# Design review: a nanobody against a PemK/MazF family toxin

The target was a type II toxin-antitoxin system PemK/MazF family toxin from unclassified Cenarchaeum.

Target sequence: MLPFPFYDLQRRKARPAIIMSNDKYNERSEDVVAVPLTSNLWPSEYSMPVTSLDMEYGELVMDSNVRIDKVFSVEKRIISRRIGRVDKKTHTAIRKLLFAFTK

Starting nanobody, numbered sequentially along the chain: QVQLQESGGGLVQAGGSLRLSCAASGSISDDNRMGWYRQAPGKQRELVAHSWDDGKTRYADSVKGRFTISRDNAKNTVYLQMNSLKPEDTAVYYCNAIIISAERGLAQYWGQGTQVTVSS

All structures and binding outcomes described here were predicted computationally, and none was measured.

## 1. I100Q

The I100Q mutation sharply decreased the binder's predicted affinity. In the starting design, Ile100 of CDR3 lay against target Met48, Ala93, Lys96 and Leu97, whereas the mutant could not be placed reliably. This largely nonpolar patch probably offered a buried amide too few hydrogen-bond partners.

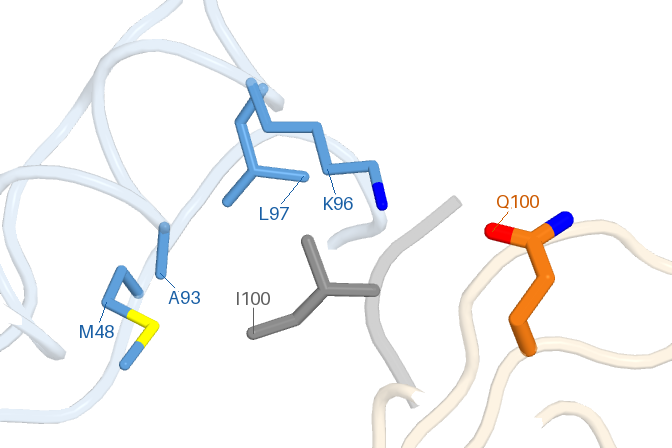
I100Q overlaid on the earlier pose, with the old side chain gray, the new one orange, and target Met48, Ala93, Lys96 and Leu97 blue. These views use one predicted model apiece and draw its polar contacts as dashes; the text counts only contacts that most of the models share.

## 2. R104V

The modelled grip of the R104V mutant loosened. In CDR3, Arg104 had only grazed target Glu45, and valine did no more than brush target Tyr46 and Ala100. The cost may have arisen elsewhere: binder Arg33, Leu47 and His50 lost their contacts with target Leu53 and Asp54, although new salt bridges formed to target Asp87 and Lys89.

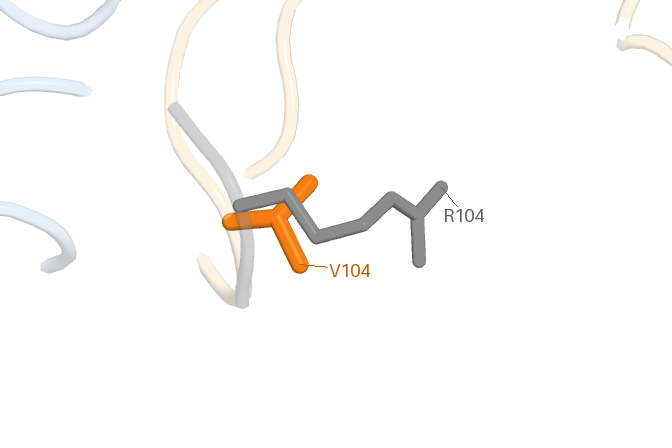
R104V, with no target residue near enough to be drawn.

## 3. L106Y

Following L106Y, the predicted complex was far less stable. Leu106 in CDR3 had rested on target Glu45, Met48 and Leu97, with a main-chain hydrogen bond to Glu45. No dependable binding mode emerged for tyrosine, suggesting that its rigid ring was too bulky here.

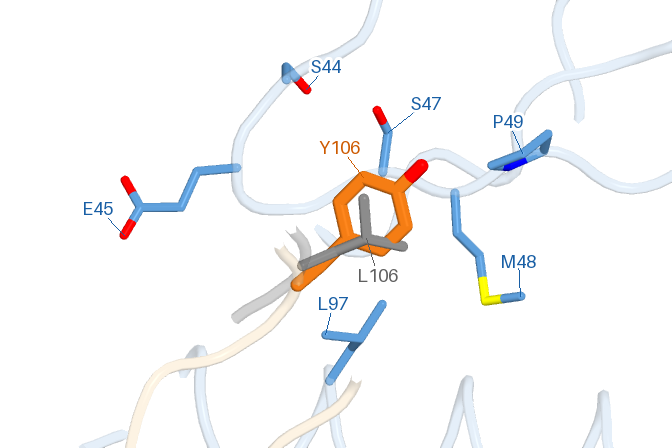
L106Y beside target Glu45, Met48, Pro49 and Leu97.

## 4. G105Y

The G105Y change greatly reduced computed affinity. Gly105 in CDR3 had skimmed target Glu45, Tyr46, Leu97 and Ala100, and the mutant had no well-defined position on the target. A large side chain may have crowded this close approach or disfavored a loop shape that glycine allowed.

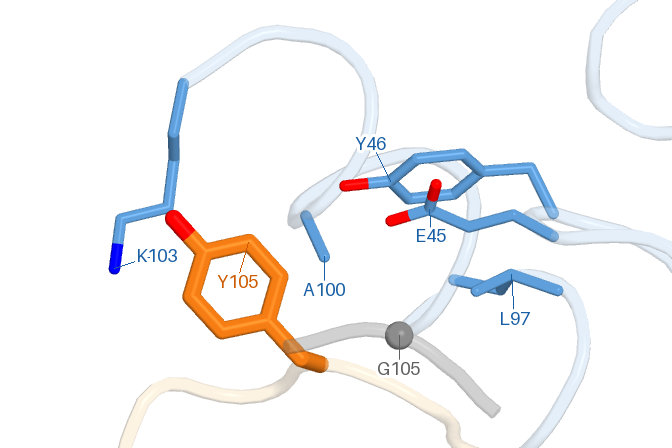
G105Y among target Glu45, Tyr46, Leu97, Ala100 and Lys103.

## 5. D31E/D54Q

With D31E/D54Q, the predicted grip slackened severely. Binder Asp31 in CDR1 and Asp54 in CDR2 had formed salt bridges with target Lys96 and Lys89, respectively, but the mutant's placement was uncertain. Lengthening one acid or neutralizing the other could each have disturbed this pairing.

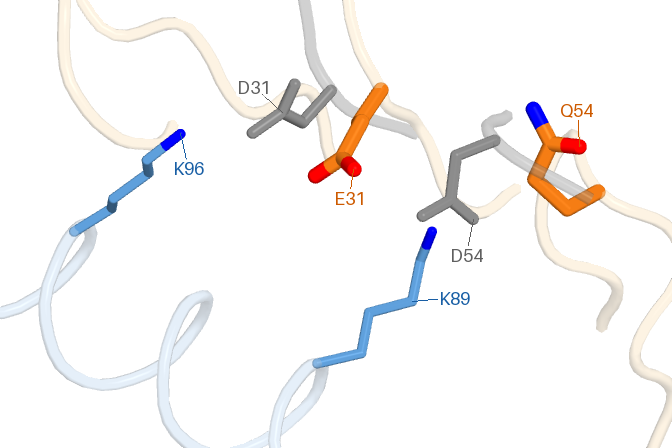
D31E/D54Q with target Lys89 and Lys96.

## 6. W52K/S101Y

After W52K/S101Y, the modelled complex was much less stable. Trp52 in CDR2 had leaned on target Met48 and Lys89, while Ser101 in CDR3 lightly touched target Lys96 and Ala100. No convincing bound arrangement remained. A positive charge beside target Lys89 was a plausible liability, but the added tyrosine could also have contributed.

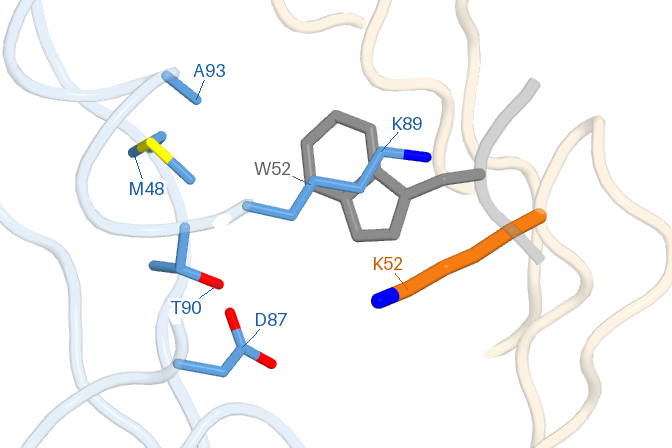
W52K near target Met48, Asp87, Lys89, Thr90 and Ala93.

## 7. D31Y/R33D

The D31Y/R33D pair cut expected affinity steeply. These CDR1 mutations removed the binder's salt-bridge partners for target Lys96 and Asp54, and left no trustworthy pose. The new Asp33 may also have repelled target Asp54, though neither mutation was tested alone.

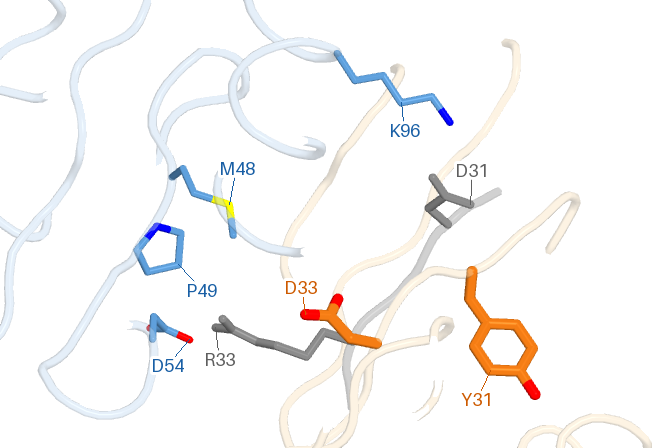
D31Y/R33D overlaid on the earlier pose, with target Met48, Pro49, Asp54 and Lys96.

## 8. K56R/L106M

The predicted grip of the K56R/L106M mutant tightened, and it replaced the starting design as the incumbent. Arg56 in CDR2 lay against target Lys89, as lysine had. Met106 kept the main-chain bond to target Glu45 and the packing against Glu45 and Leu97, while both it and binder Ile100 ceased to pack against target Met48. Flexible methionine may have fitted more comfortably, but the contacts did not explain the gain or show which mutation produced it.

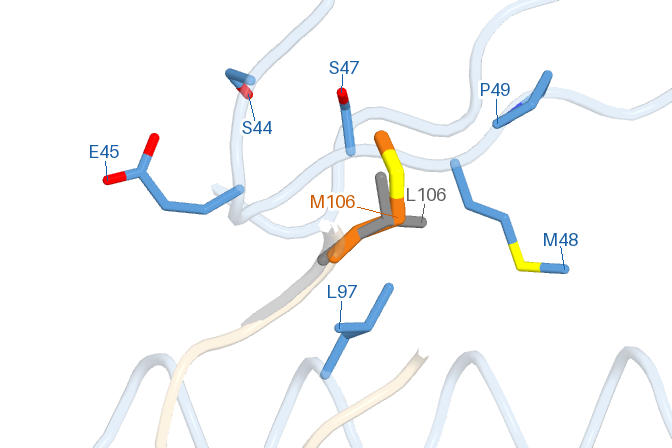
L106M beside target Glu45, Met48, Pro49 and Leu97.

## 9. G105F

Following G105F, the computed complex was far less stable than the incumbent's. Binder Gly105 had sat just within reach of target Glu45, Leu97 and Ala100, and phenylalanine left the binding mode unresolved. Since tyrosine had behaved alike, the likely problem was ring bulk or the loss of glycine's flexibility, rather than the hydroxyl.

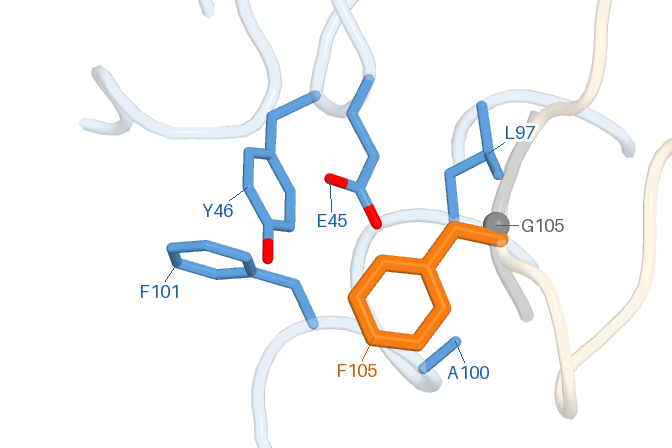
G105F among target Glu45, Tyr46, Leu97, Ala100 and Phe101.

## 10. R56I/A102T

The R56I/A102T change increased predicted affinity, and both mutations were carried forward. Ile56 in CDR2 made only glancing contact with target Lys89, where arginine had packed. In CDR3, Ala102 had rested on target Phe99, and threonine reached target Lys96 as well. Its extra bulk may have filled space along that helix, although the two mutations were not separated.

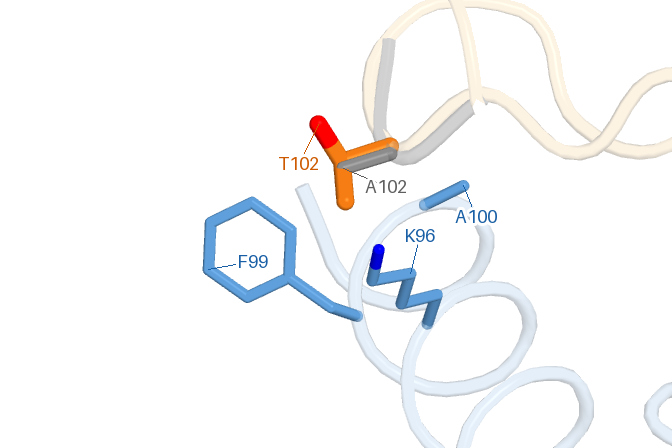
A102T against target Lys96, Phe99 and Ala100.

## 11. W52F/M106S

The modelled grip of W52F/M106S loosened greatly. Binder Phe52 kept tryptophan's contact with target Lys89 but lost Met48. Ser106 retained the main-chain bond and the contact with target Leu97, gave up packing against Glu45, and added hydrogen bonds to the backbone of target Ser44, Glu45 and Ser47. Such bonds must compete with water, and they apparently failed to offset the packing lost at one or both positions.

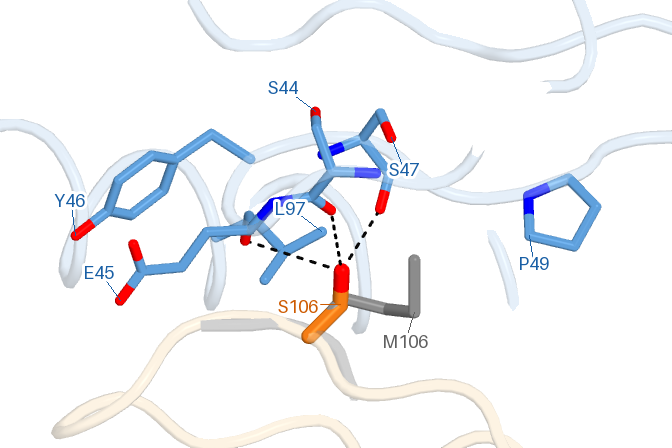
M106S with target Ser44, Glu45, Ser47 and Leu97.

## 12. R33K

After R33K, the predicted complex was more stable, and this mutant became the incumbent. Lysine in CDR1 preserved arginine's salt bridge with target Asp54. The gain belonged to this single mutation, yet the unchanged contact did not explain it. The slimmer cation may simply have fitted better.

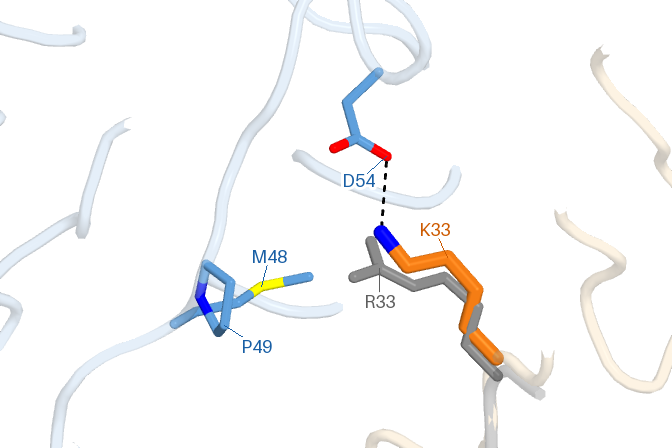
R33K near target Met48, Pro49 and Asp54.

## 13. I98L

The I98L mutation left computed affinity about the same, so the incumbent stayed. Either isomer at this CDR3 position sat against target Pro49, suggesting that the site tolerated different branching. Binder Arg58 lost a hydrogen bond to the backbone of target Met55 without evident cost.

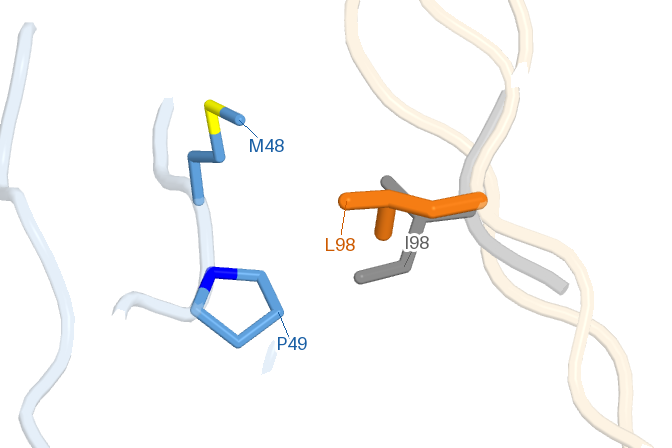
I98L beside target Met48 and Pro49.

## 14. W52Q

With W52Q, the expected grip became far looser. Glutamine in CDR2 still met target Lys89 but no longer covered Met48. Binder Asp54 also lost its packing and salt bridge with target Lys89, and framework Leu47 parted from target Thr51. The broad indole probably both covered nonpolar surface and helped hold other contacts in place.

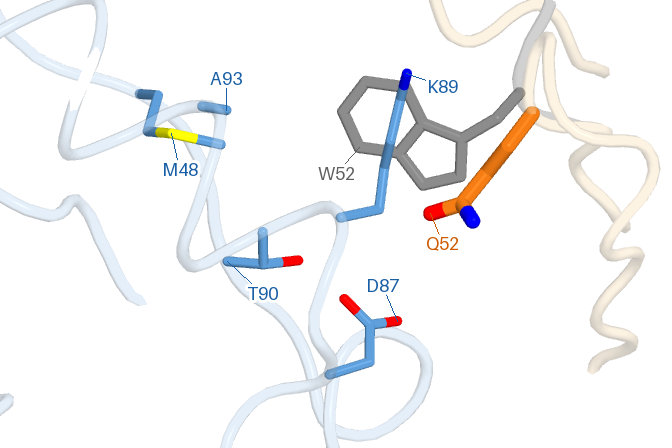
W52Q near target Met48, Asp87, Lys89, Thr90 and Ala93.

## 15. Y59S/Q108N

Following Y59S/Q108N, the modelled complex was about equally stable, and neither mutation was kept. Position 59 in CDR2 grazed target Leu53 with either side chain. In CDR3, Gln108 had brushed target Pro43 and Pro49, and asparagine reached only Pro49. Binder Asp31 gained packing with target Lys96, while Ile56 lost the packing it had by then made with target Lys89. Both mutated positions appeared peripheral.

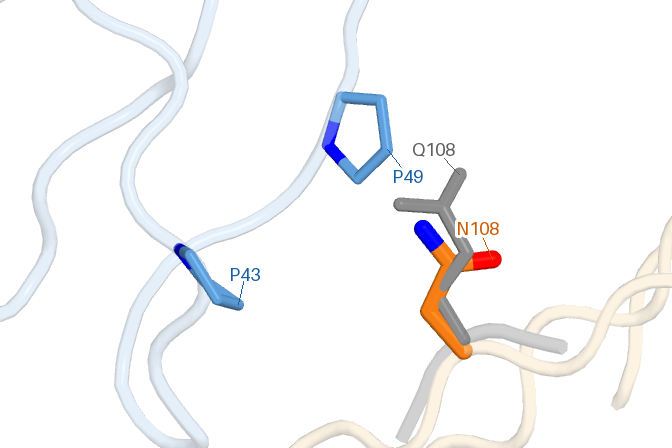
Q108N with target Pro43 and Pro49.

## 16. W52F/E103D

The W52F/E103D change strongly decreased predicted affinity. Asp103 in CDR3 kept glutamate's salt bridge with target Lys103, but Phe52 again held target Lys89 without Met48. Binder Arg58 also lost its bond to the backbone of target Met55. The other Trp52 replacements made W52F the likelier cause, though a cost from the shorter acid could not be excluded.

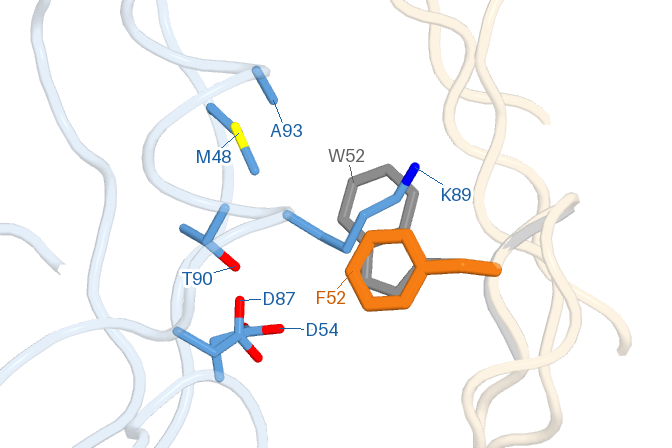
W52F among target Met48, Asp54, Asp87, Lys89 and Ala93.

## The final design and what the predictions favored

The best design was mutant 12, which carried R33K/K56I/A102T/L106M and was predicted to bind far better than the start, with a confidently modelled interface.

Final sequence: QVQLQESGGGLVQAGGSLRLSCAASGSISDDNKMGWYRQAPGKQRELVAHSWDDGITRYADSVKGRFTISRDNAKNTVYLQMNSLKPEDTAVYYCNAIIISTERGMAQYWGQGTQVTVSS

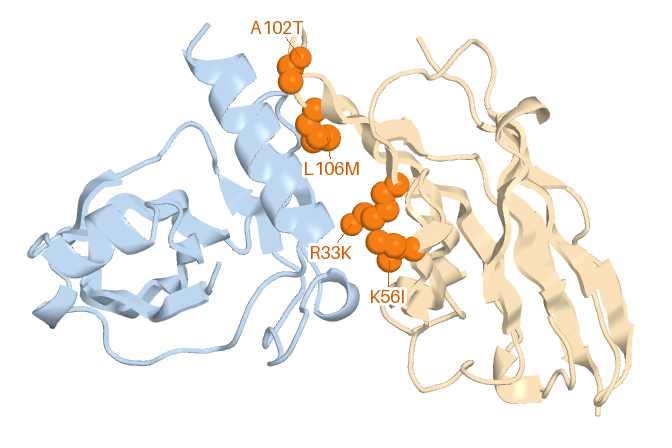
The final complex, with the target pale blue, the binder pale orange and the side chains that differ from the start as orange spheres.

The predictions favored a nonpolar core on the binder: tryptophan at 52 against target Met48 and Lys89, isoleucine at 100 against target Ala93, Lys96 and Leu97, and isoleucine or leucine at 98 on target Pro49. An aliphatic side chain suited position 106, whose backbone bonded to target Glu45. Binder Met106, Ile56 and Thr102 were each supported only as part of a pair.

Around that core, the favored design matched charges. Binder Asp31 met target Lys96, binder Asp53 and Asp54 met target Lys89, and binder Glu103 met target Lys103. Binder Arg58 paired with target Asp87, and lysine was preferred over arginine at binder position 33, opposite target Asp54.

On the binder, the predictions argued against replacing Trp52, putting a polar amide at 100, adding aromatic rings at 105 or 106, or exchanging Arg104 for valine. On the weaker evidence of paired mutations, they also discouraged removing or reversing the salt-bridging charges.